# Fitting a helical minibinder to a HEAT repeat surface

How does a binder cover exposed hydrocarbon without stranding the polar groups around it? This site, on a HEAT repeat domain-containing protein from Planctomycetia, poses that problem. Its helices display leucine, isoleucine and methionine among glutamine, arginine and glutamate. Covering the nonpolar side chains releases water favorably, but a polar group stripped of water needs a new partner.

Target sequence: MNADSQKFISELPNLLRLLAVPTTTHTAPELWNRIDAFGWEECYPVLLGALESNDSDVKQLVLSVICYAADTHGNEFVQPFESVVLALLEDEDRLVRMSAVLAVESLRAFEPEFVAALRFIVGYDEPILASQALITLLELDIDRSVILELAPLFRK

Starting binder, 85 residues: MDRSYEYLFNFTMRSMKRFLAKMIRRLEKDDGDDDKNREKIRKLERLRKNMDKSMDRVERDGASEEDMDNLFNDFMWEFLKILAD

The binder meets the target through its helices 1 and 3. Every structure and binding outcome here is computationally predicted, not measured. Each variant is built on and compared with the baseline, the best design so far. Mutations always refer to the binder.

## 1. Y5G/F19D

In helix 1, binder Y5 rests against target R94 and I128, while binder F19 covers target I135, L138 and E139. Relative to the baseline, Y5G/F19D makes the predicted interaction weaker, and the pair is dropped.

G5 only grazes R94. D19 keeps I135 but places its negative charge near E139. Lost packing and charge repulsion are both plausible causes, and this variant cannot separate them.

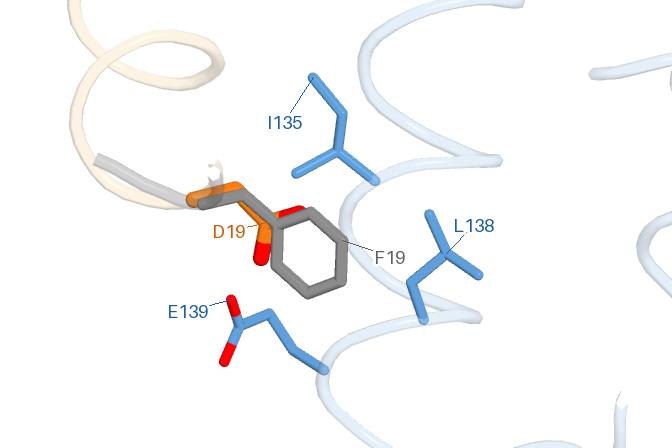
F19D beside target I135, L138 and E139, with the old side chain gray, the new one orange and target residues blue. Each close-up shows one of several predicted models, with close polar atoms joined by dashes; the text follows the consensus of the predictions, so the two can differ.

## 2. L80M/L83I

In helix 3, binder L80 touches target L134, I147, A151 and F154, and binder L83 touches I147. The takeaway for L80M/L83I is that predicted binding holds steady, so the baseline stays.

M80 retains these partners except F154, while I83 trades its packing for a backbone hydrogen bond to target R144. This patch seems to accept some reshaping of nonpolar side chains.

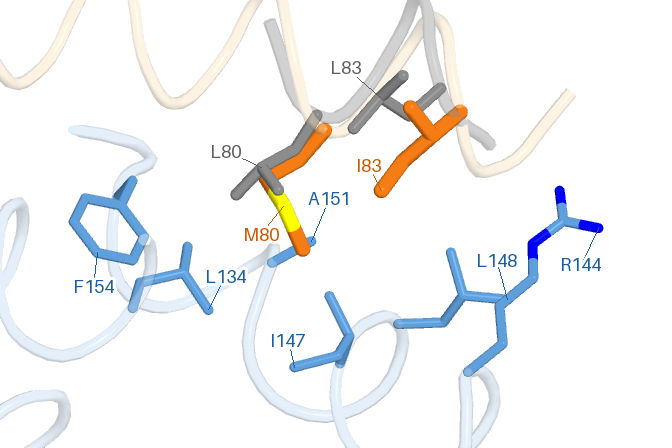
L80M/L83I with target L134, R144, I147, A151 and F154.

## 3. T12V

Binder T12, in helix 1, lies against target Q132. T12V is likely an improvement, and it becomes the baseline.

V12 packs against target I128 and S131. Valine has nearly the shape of threonine, with a methyl replacing the hydroxyl. It probably suits the neighboring isoleucine better and avoids the cost of burying a polar group.

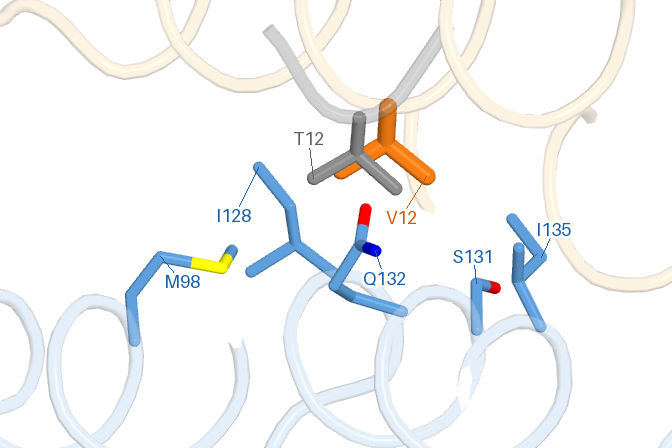
T12V with target I128, S131 and Q132.

## 4. L8F/V12R

Binder L8, a helical turn from V12, contacts target L95 and I128, while V12 contacts I128 and S131. If the binder takes on L8F/V12R, its engagement with the target will likely be severely impaired. The pair is discarded.

The prediction offers no reliable bound arrangement, so there are no new contacts to interpret. A bulky ring and a long, charged side chain could each disrupt this largely nonpolar region.

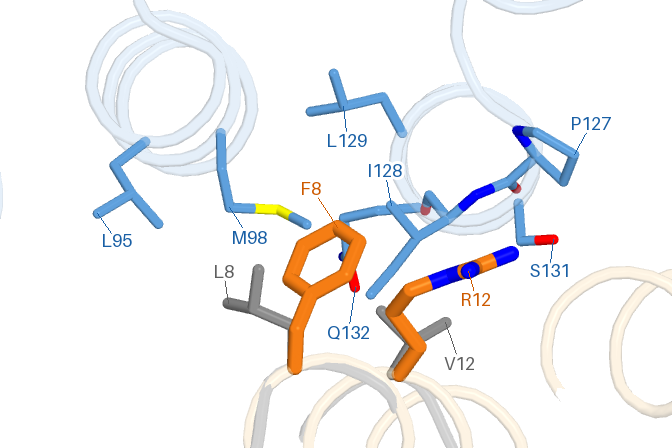
L8F/V12R laid onto the earlier design's pose, with target L95, M98, I128, S131 and Q132.

## 5. S15G/F19H

In helix 1, binder S15 hydrogen-bonds to target Q132, and binder F19 sits against target L138 and E139. Our model estimates that S15G/F19H diminishes binding, so neither mutation is kept.

G15 only brushes target I135. H19 retains L138 and forms a hydrogen bond to E139. That bond apparently does not offset the costs, which may include the flexibility of glycine and the greater polarity of histidine.

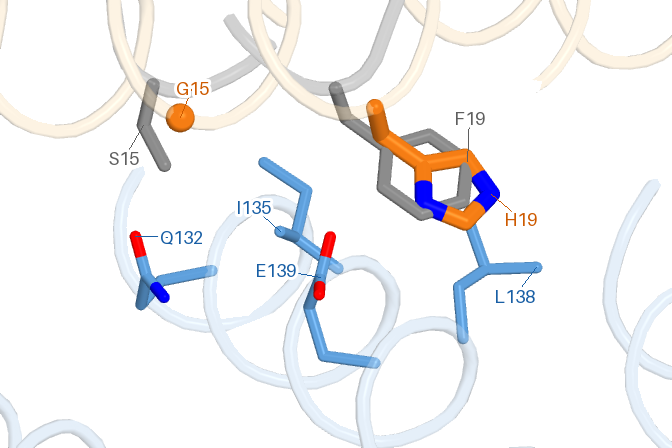
S15G/F19H with target Q132, I135, L138 and E139.

## 6. D69R

Binder D69, in helix 3, leans on target P127. According to the structural model, D69R decreases binding, and aspartate stays.

R69 still touches P127, while binder N73 loses contact with target F154. The charge reversal may matter, but the contacts do not clearly explain the result.

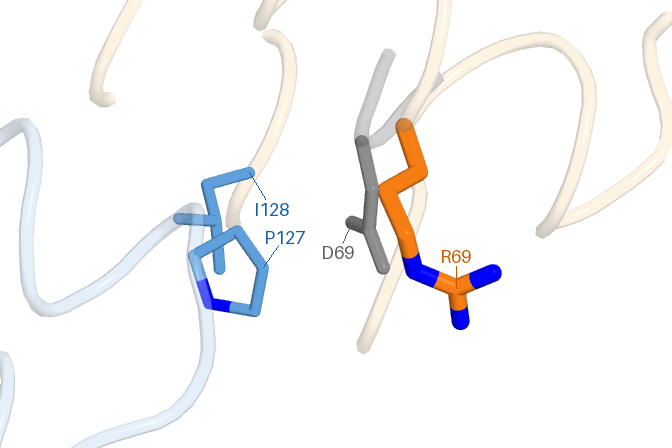
D69R with target P127 and I128.

## 7. S15Y/F72Y

Binder S15 hydrogen-bonds to target Q132, and binder F72, in helix 3, packs against target I128. Compared with the baseline, S15Y/F72Y weakens the predicted interaction and is set aside.

Y15 reaches target L102, E105, Q132 and I135. Y72 touches I128 and S131 and hydrogen-bonds to Q132. However, the binder shifts, separating its L8 from I128 and its D69 from target P127. The new contacts may come at the expense of overall fit.

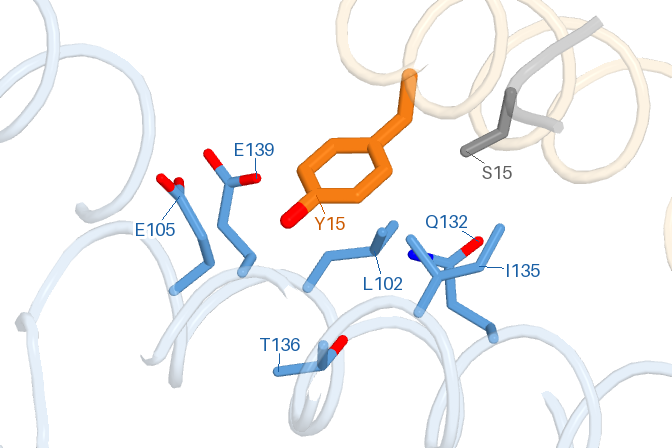
S15Y with target L102, E105, Q132 and I135.

## 8. D85E

Binder D85, the final residue, sits in a loop and has only glancing contact with target R144. For D85E, the computed takeaway is that binding holds steady, and the baseline stands.

E85 is just as loosely associated with R144. An extra methylene probably counts for little at a flexible chain end.

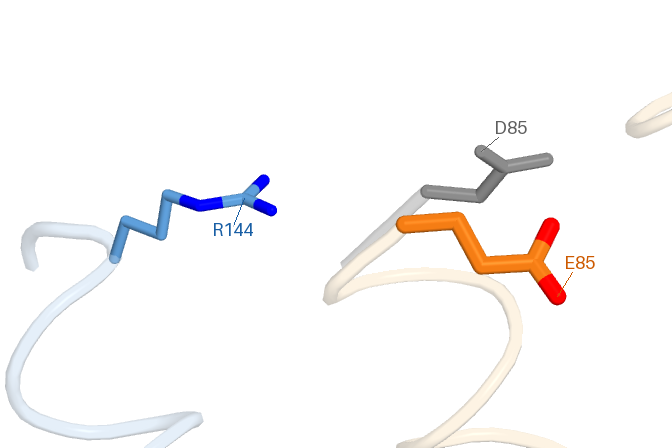
D85E beside target R144.

## 9. Y5H/W77N

Binder Y5 contacts target R94 and I128. In helix 3, binder W77 contacts target A151, F154 and R155. Y5H/W77N is likely an improvement, and both mutations are carried forward.

H5 keeps the packing and adds a hydrogen bond to R94, which neutral histidine can accept. Binder S4 also bonds to R94, while N77 touches only F154. Better polar pairing around R94 is a plausible explanation, although removing the bulky tryptophan could also contribute.

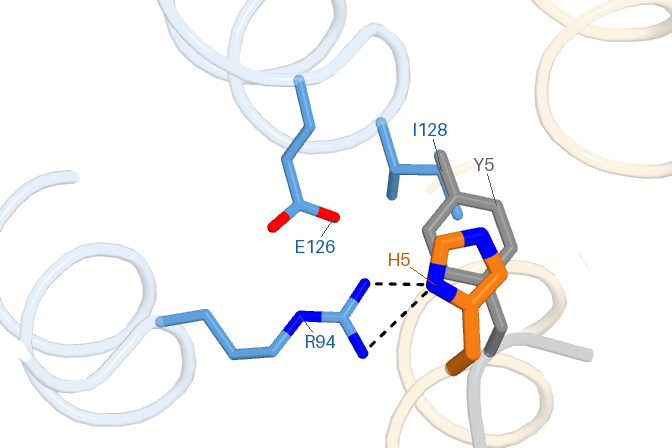
Y5H with target R94, E126 and I128.

## 10. S15G

Binder S15 still hydrogen-bonds to target Q132. With S15G alone, engagement with the target will likely be impaired, so serine remains.

G15 makes no consistent contact, and binder V12 loses its contact with target M98. Glycine leaves a gap and favors helices poorly, and either effect could be responsible. This mutation may therefore explain at least part of the result in variant 5.

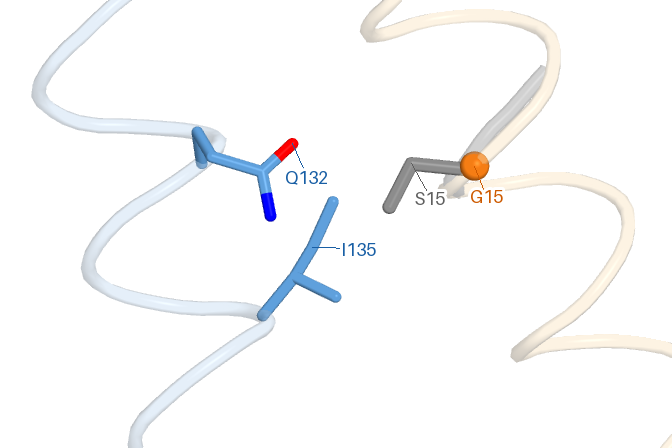
S15G with target Q132 and I135.

## 11. F11I

Binder F11, in helix 1, packs against target L102. Our model estimates that F11I boosts binding, and it joins the baseline.

I11 touches target M98 as well as L102, although some contacts elsewhere are lost. A compact, branched side chain may nestle between these aliphatic residues better than a flat ring does.

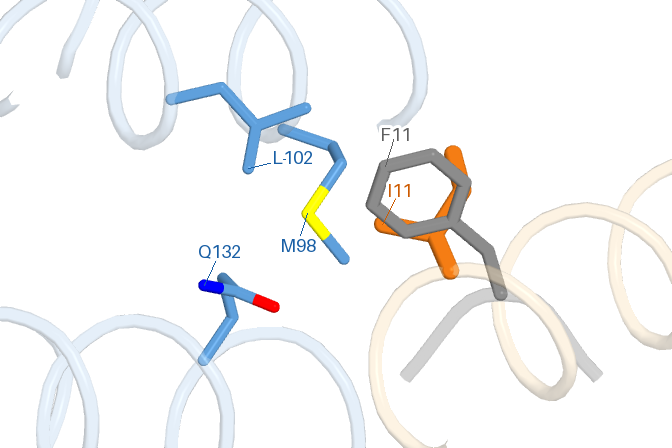
F11I with target M98, L102 and Q132.

## 12. S4D

Near the start of helix 1, binder S4 hydrogen-bonds to target R94 and touches target L95. According to the structural model, S4D leaves binding essentially unaffected, and it is not adopted.

D4 keeps L95 but loses the hydrogen bond and forms no salt bridge with R94. The serine bond appears dispensable, and a nearby opposite charge does not guarantee pairing.

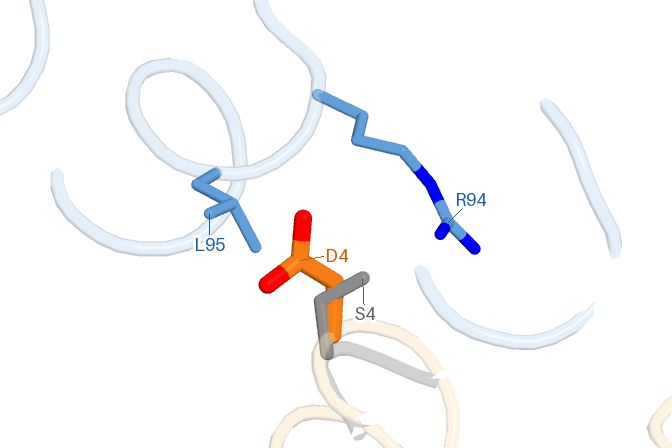
S4D with target R94 and L95.

## 13. L8V

Binder L8 now contacts target R94, L95, M98 and I128. Relative to the baseline, L8V makes the predicted interaction much weaker, so leucine is retained.

V8 reaches only M98 and I128. Farther along the helix, binder F19 and M23 both lose target I142. Valine is also nonpolar, so leucine's reach and shape probably matter here, perhaps by seating the whole helix.

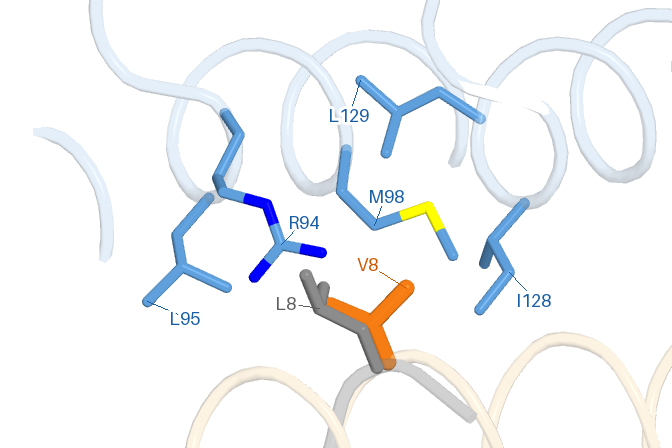
L8V with target R94, L95, M98 and I128.

## 14. F19L/D69E

Binder F19 covers target I135, L138, E139 and I142, while binder D69 touches target P127. The prediction for F19L/D69E is that binding holds steady, leaving the baseline unchanged.

Both replacements keep those partners, and each conserves the original nonpolar or acidic character. Taken with variants 1 and 5, this suggests that position 19 needs hydrophobic bulk more than an aromatic ring, although each test includes a second mutation.

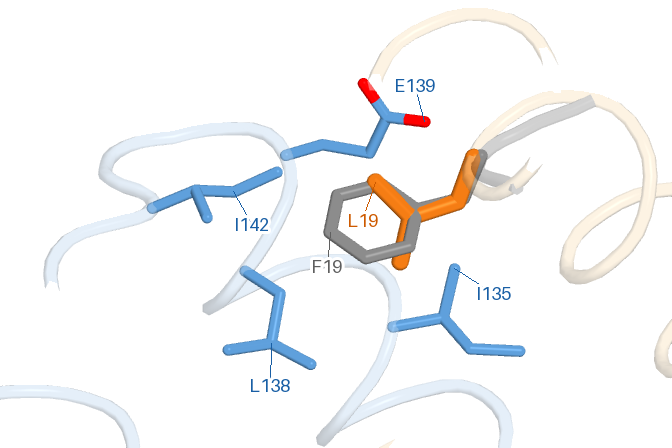
F19L with target I135, L138, E139 and I142.

## 15. S15Y

Binder S15 hydrogen-bonds to target Q132 and also touches target I135. S15Y is likely a wash, and serine stays.

Y15 packs against target L102 and Q132 without the hydrogen bond, while binder I11 loses target M98 and L102. Gains and losses may cancel, so the bond seems replaceable by packing. This also casts suspicion on F72Y or the combination in variant 7, though that baseline differs.

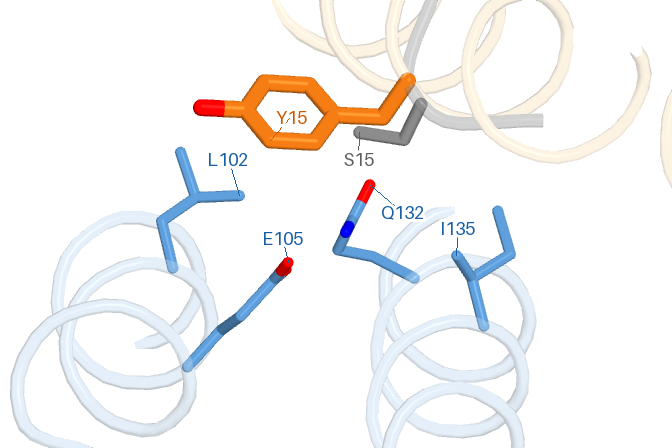
S15Y with target L102, E105, Q132 and I135.

## 16. K22D

Binder K22, in helix 1, forms a salt bridge with target E139. If the binder takes on K22D, its engagement will likely be preserved. The baseline keeps lysine.

D22 has no persistent target contact, but binder R18 now pairs with target E105. The new salt bridge may compensate, or the original may contribute little because water competes for the charges.

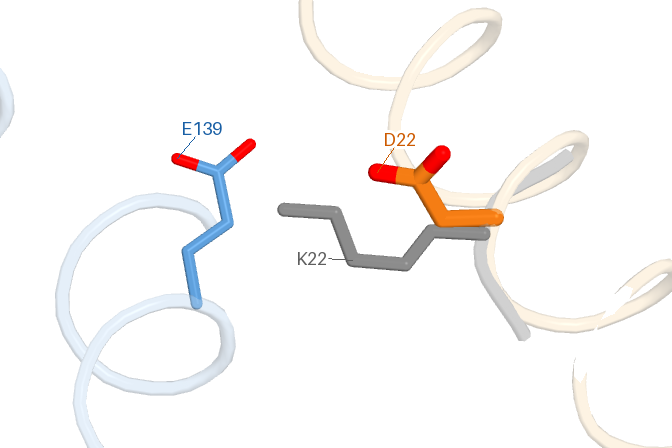
K22D beside target E139.

## 17. S4M/V12Q

Binder S4 bonds to target R94 and touches L95, while binder V12 contacts target I128, S131 and Q132. Our model estimates that S4M/V12Q greatly diminishes binding, and the pair is rejected.

The binder shifts, bringing M4 to target Q60. Q12 touches target M98 and I128 and hydrogen-bonds to Q132, but binder H5 and L8 lose interactions with R94. As in variant 4, a long polar residue at position 12 is a suspect, but neither variant isolates it.

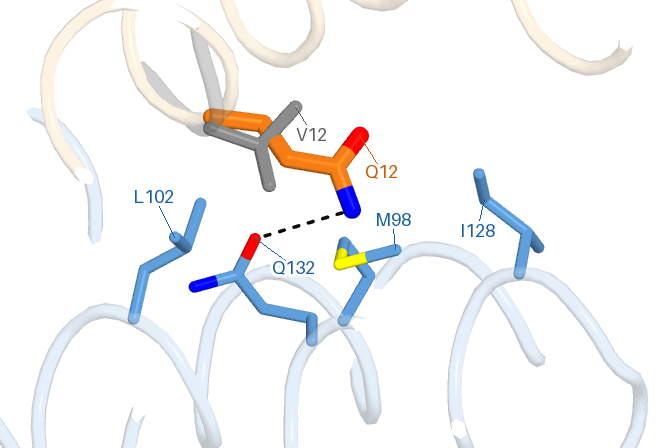
V12Q with target M98, L102, I128 and Q132, with the old binder laid onto the new pose.

## 18. F72V/N73V

In helix 3, binder F72 touches target S131, and binder N73 touches target F154. According to the structural model, F72V/N73V increases binding, and both mutations are kept.

V72 only skims target P127, I128 and S131, while V73 packs against target P127, F154 and K156. Valine at 73 may suit these hydrocarbon surfaces better than an amide does, and shrinking 72 may let the helix settle. Their separate contributions are unknown.

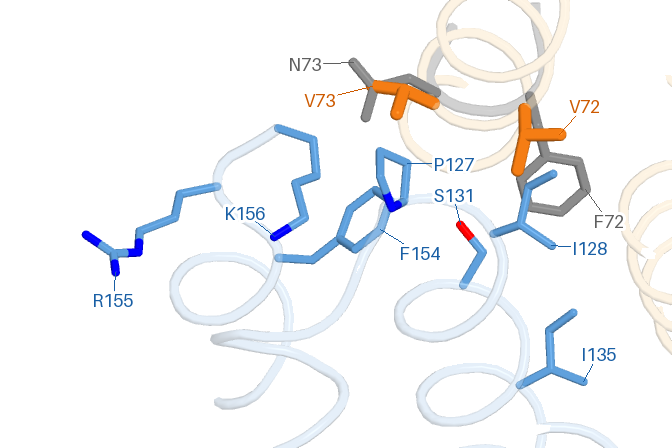
F72V/N73V with target P127, I128, S131, F154 and K156.

## What the target wants

The best design is variant 18, carrying Y5H/F11I/T12V/F72V/N73V/W77N. It is predicted to bind far better than the starting design, with a confidently modelled interface.

Final binder: MDRSHEYLFNIVMRSMKRFLAKMIRRLEKDDGDDDKNREKIRKLERLRKNMDKSMDRVERDGASEEDMDNLVVDFMNEFLKILAD

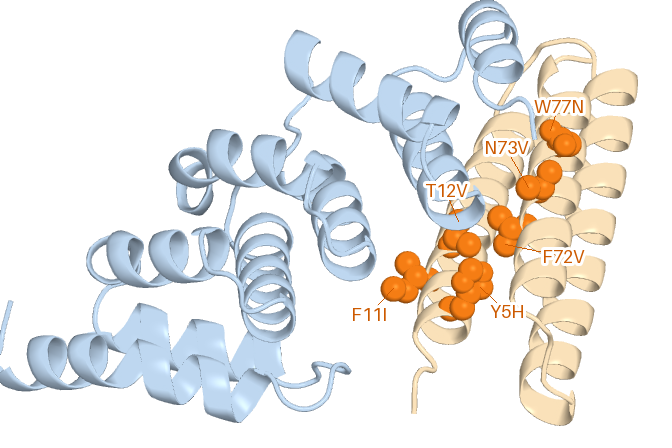
The final complex, with the target pale blue, the binder pale orange and side chains that differ from the start as orange spheres.

On binder helix 1, the predictions favor well-fitted nonpolar side chains: leucine at 8 against target R94, L95, M98 and I128, isoleucine at 11 against M98 and L102, and valine at 12 against I128, S131 and Q132. Position 19 suits phenylalanine or leucine over target I135, L138 and I142. Among the polar contacts, the favored design pairs binder H5 with target R94 and binder S15 with target Q132.

On helix 3, the predictions favor valines at 72 and 73 as a pair, with V73 against target P127 and F154. Binder M76, L80 and L83 extend the nonpolar cover across target L134, A151 and I147. Position 77 does not appear to need a large ring, and positions 4, 22 and 85 tolerate the acidic replacements tested.

The predictions argue against shortening binder L8, placing glycine at 15 or putting arginine at 69. Less certainly, because the evidence comes from paired mutations, they disfavor long polar residues at 12 and polar residues at 19. Overall, they favor a close nonpolar fit over added bulk or new hydrogen bonds that displace the binder.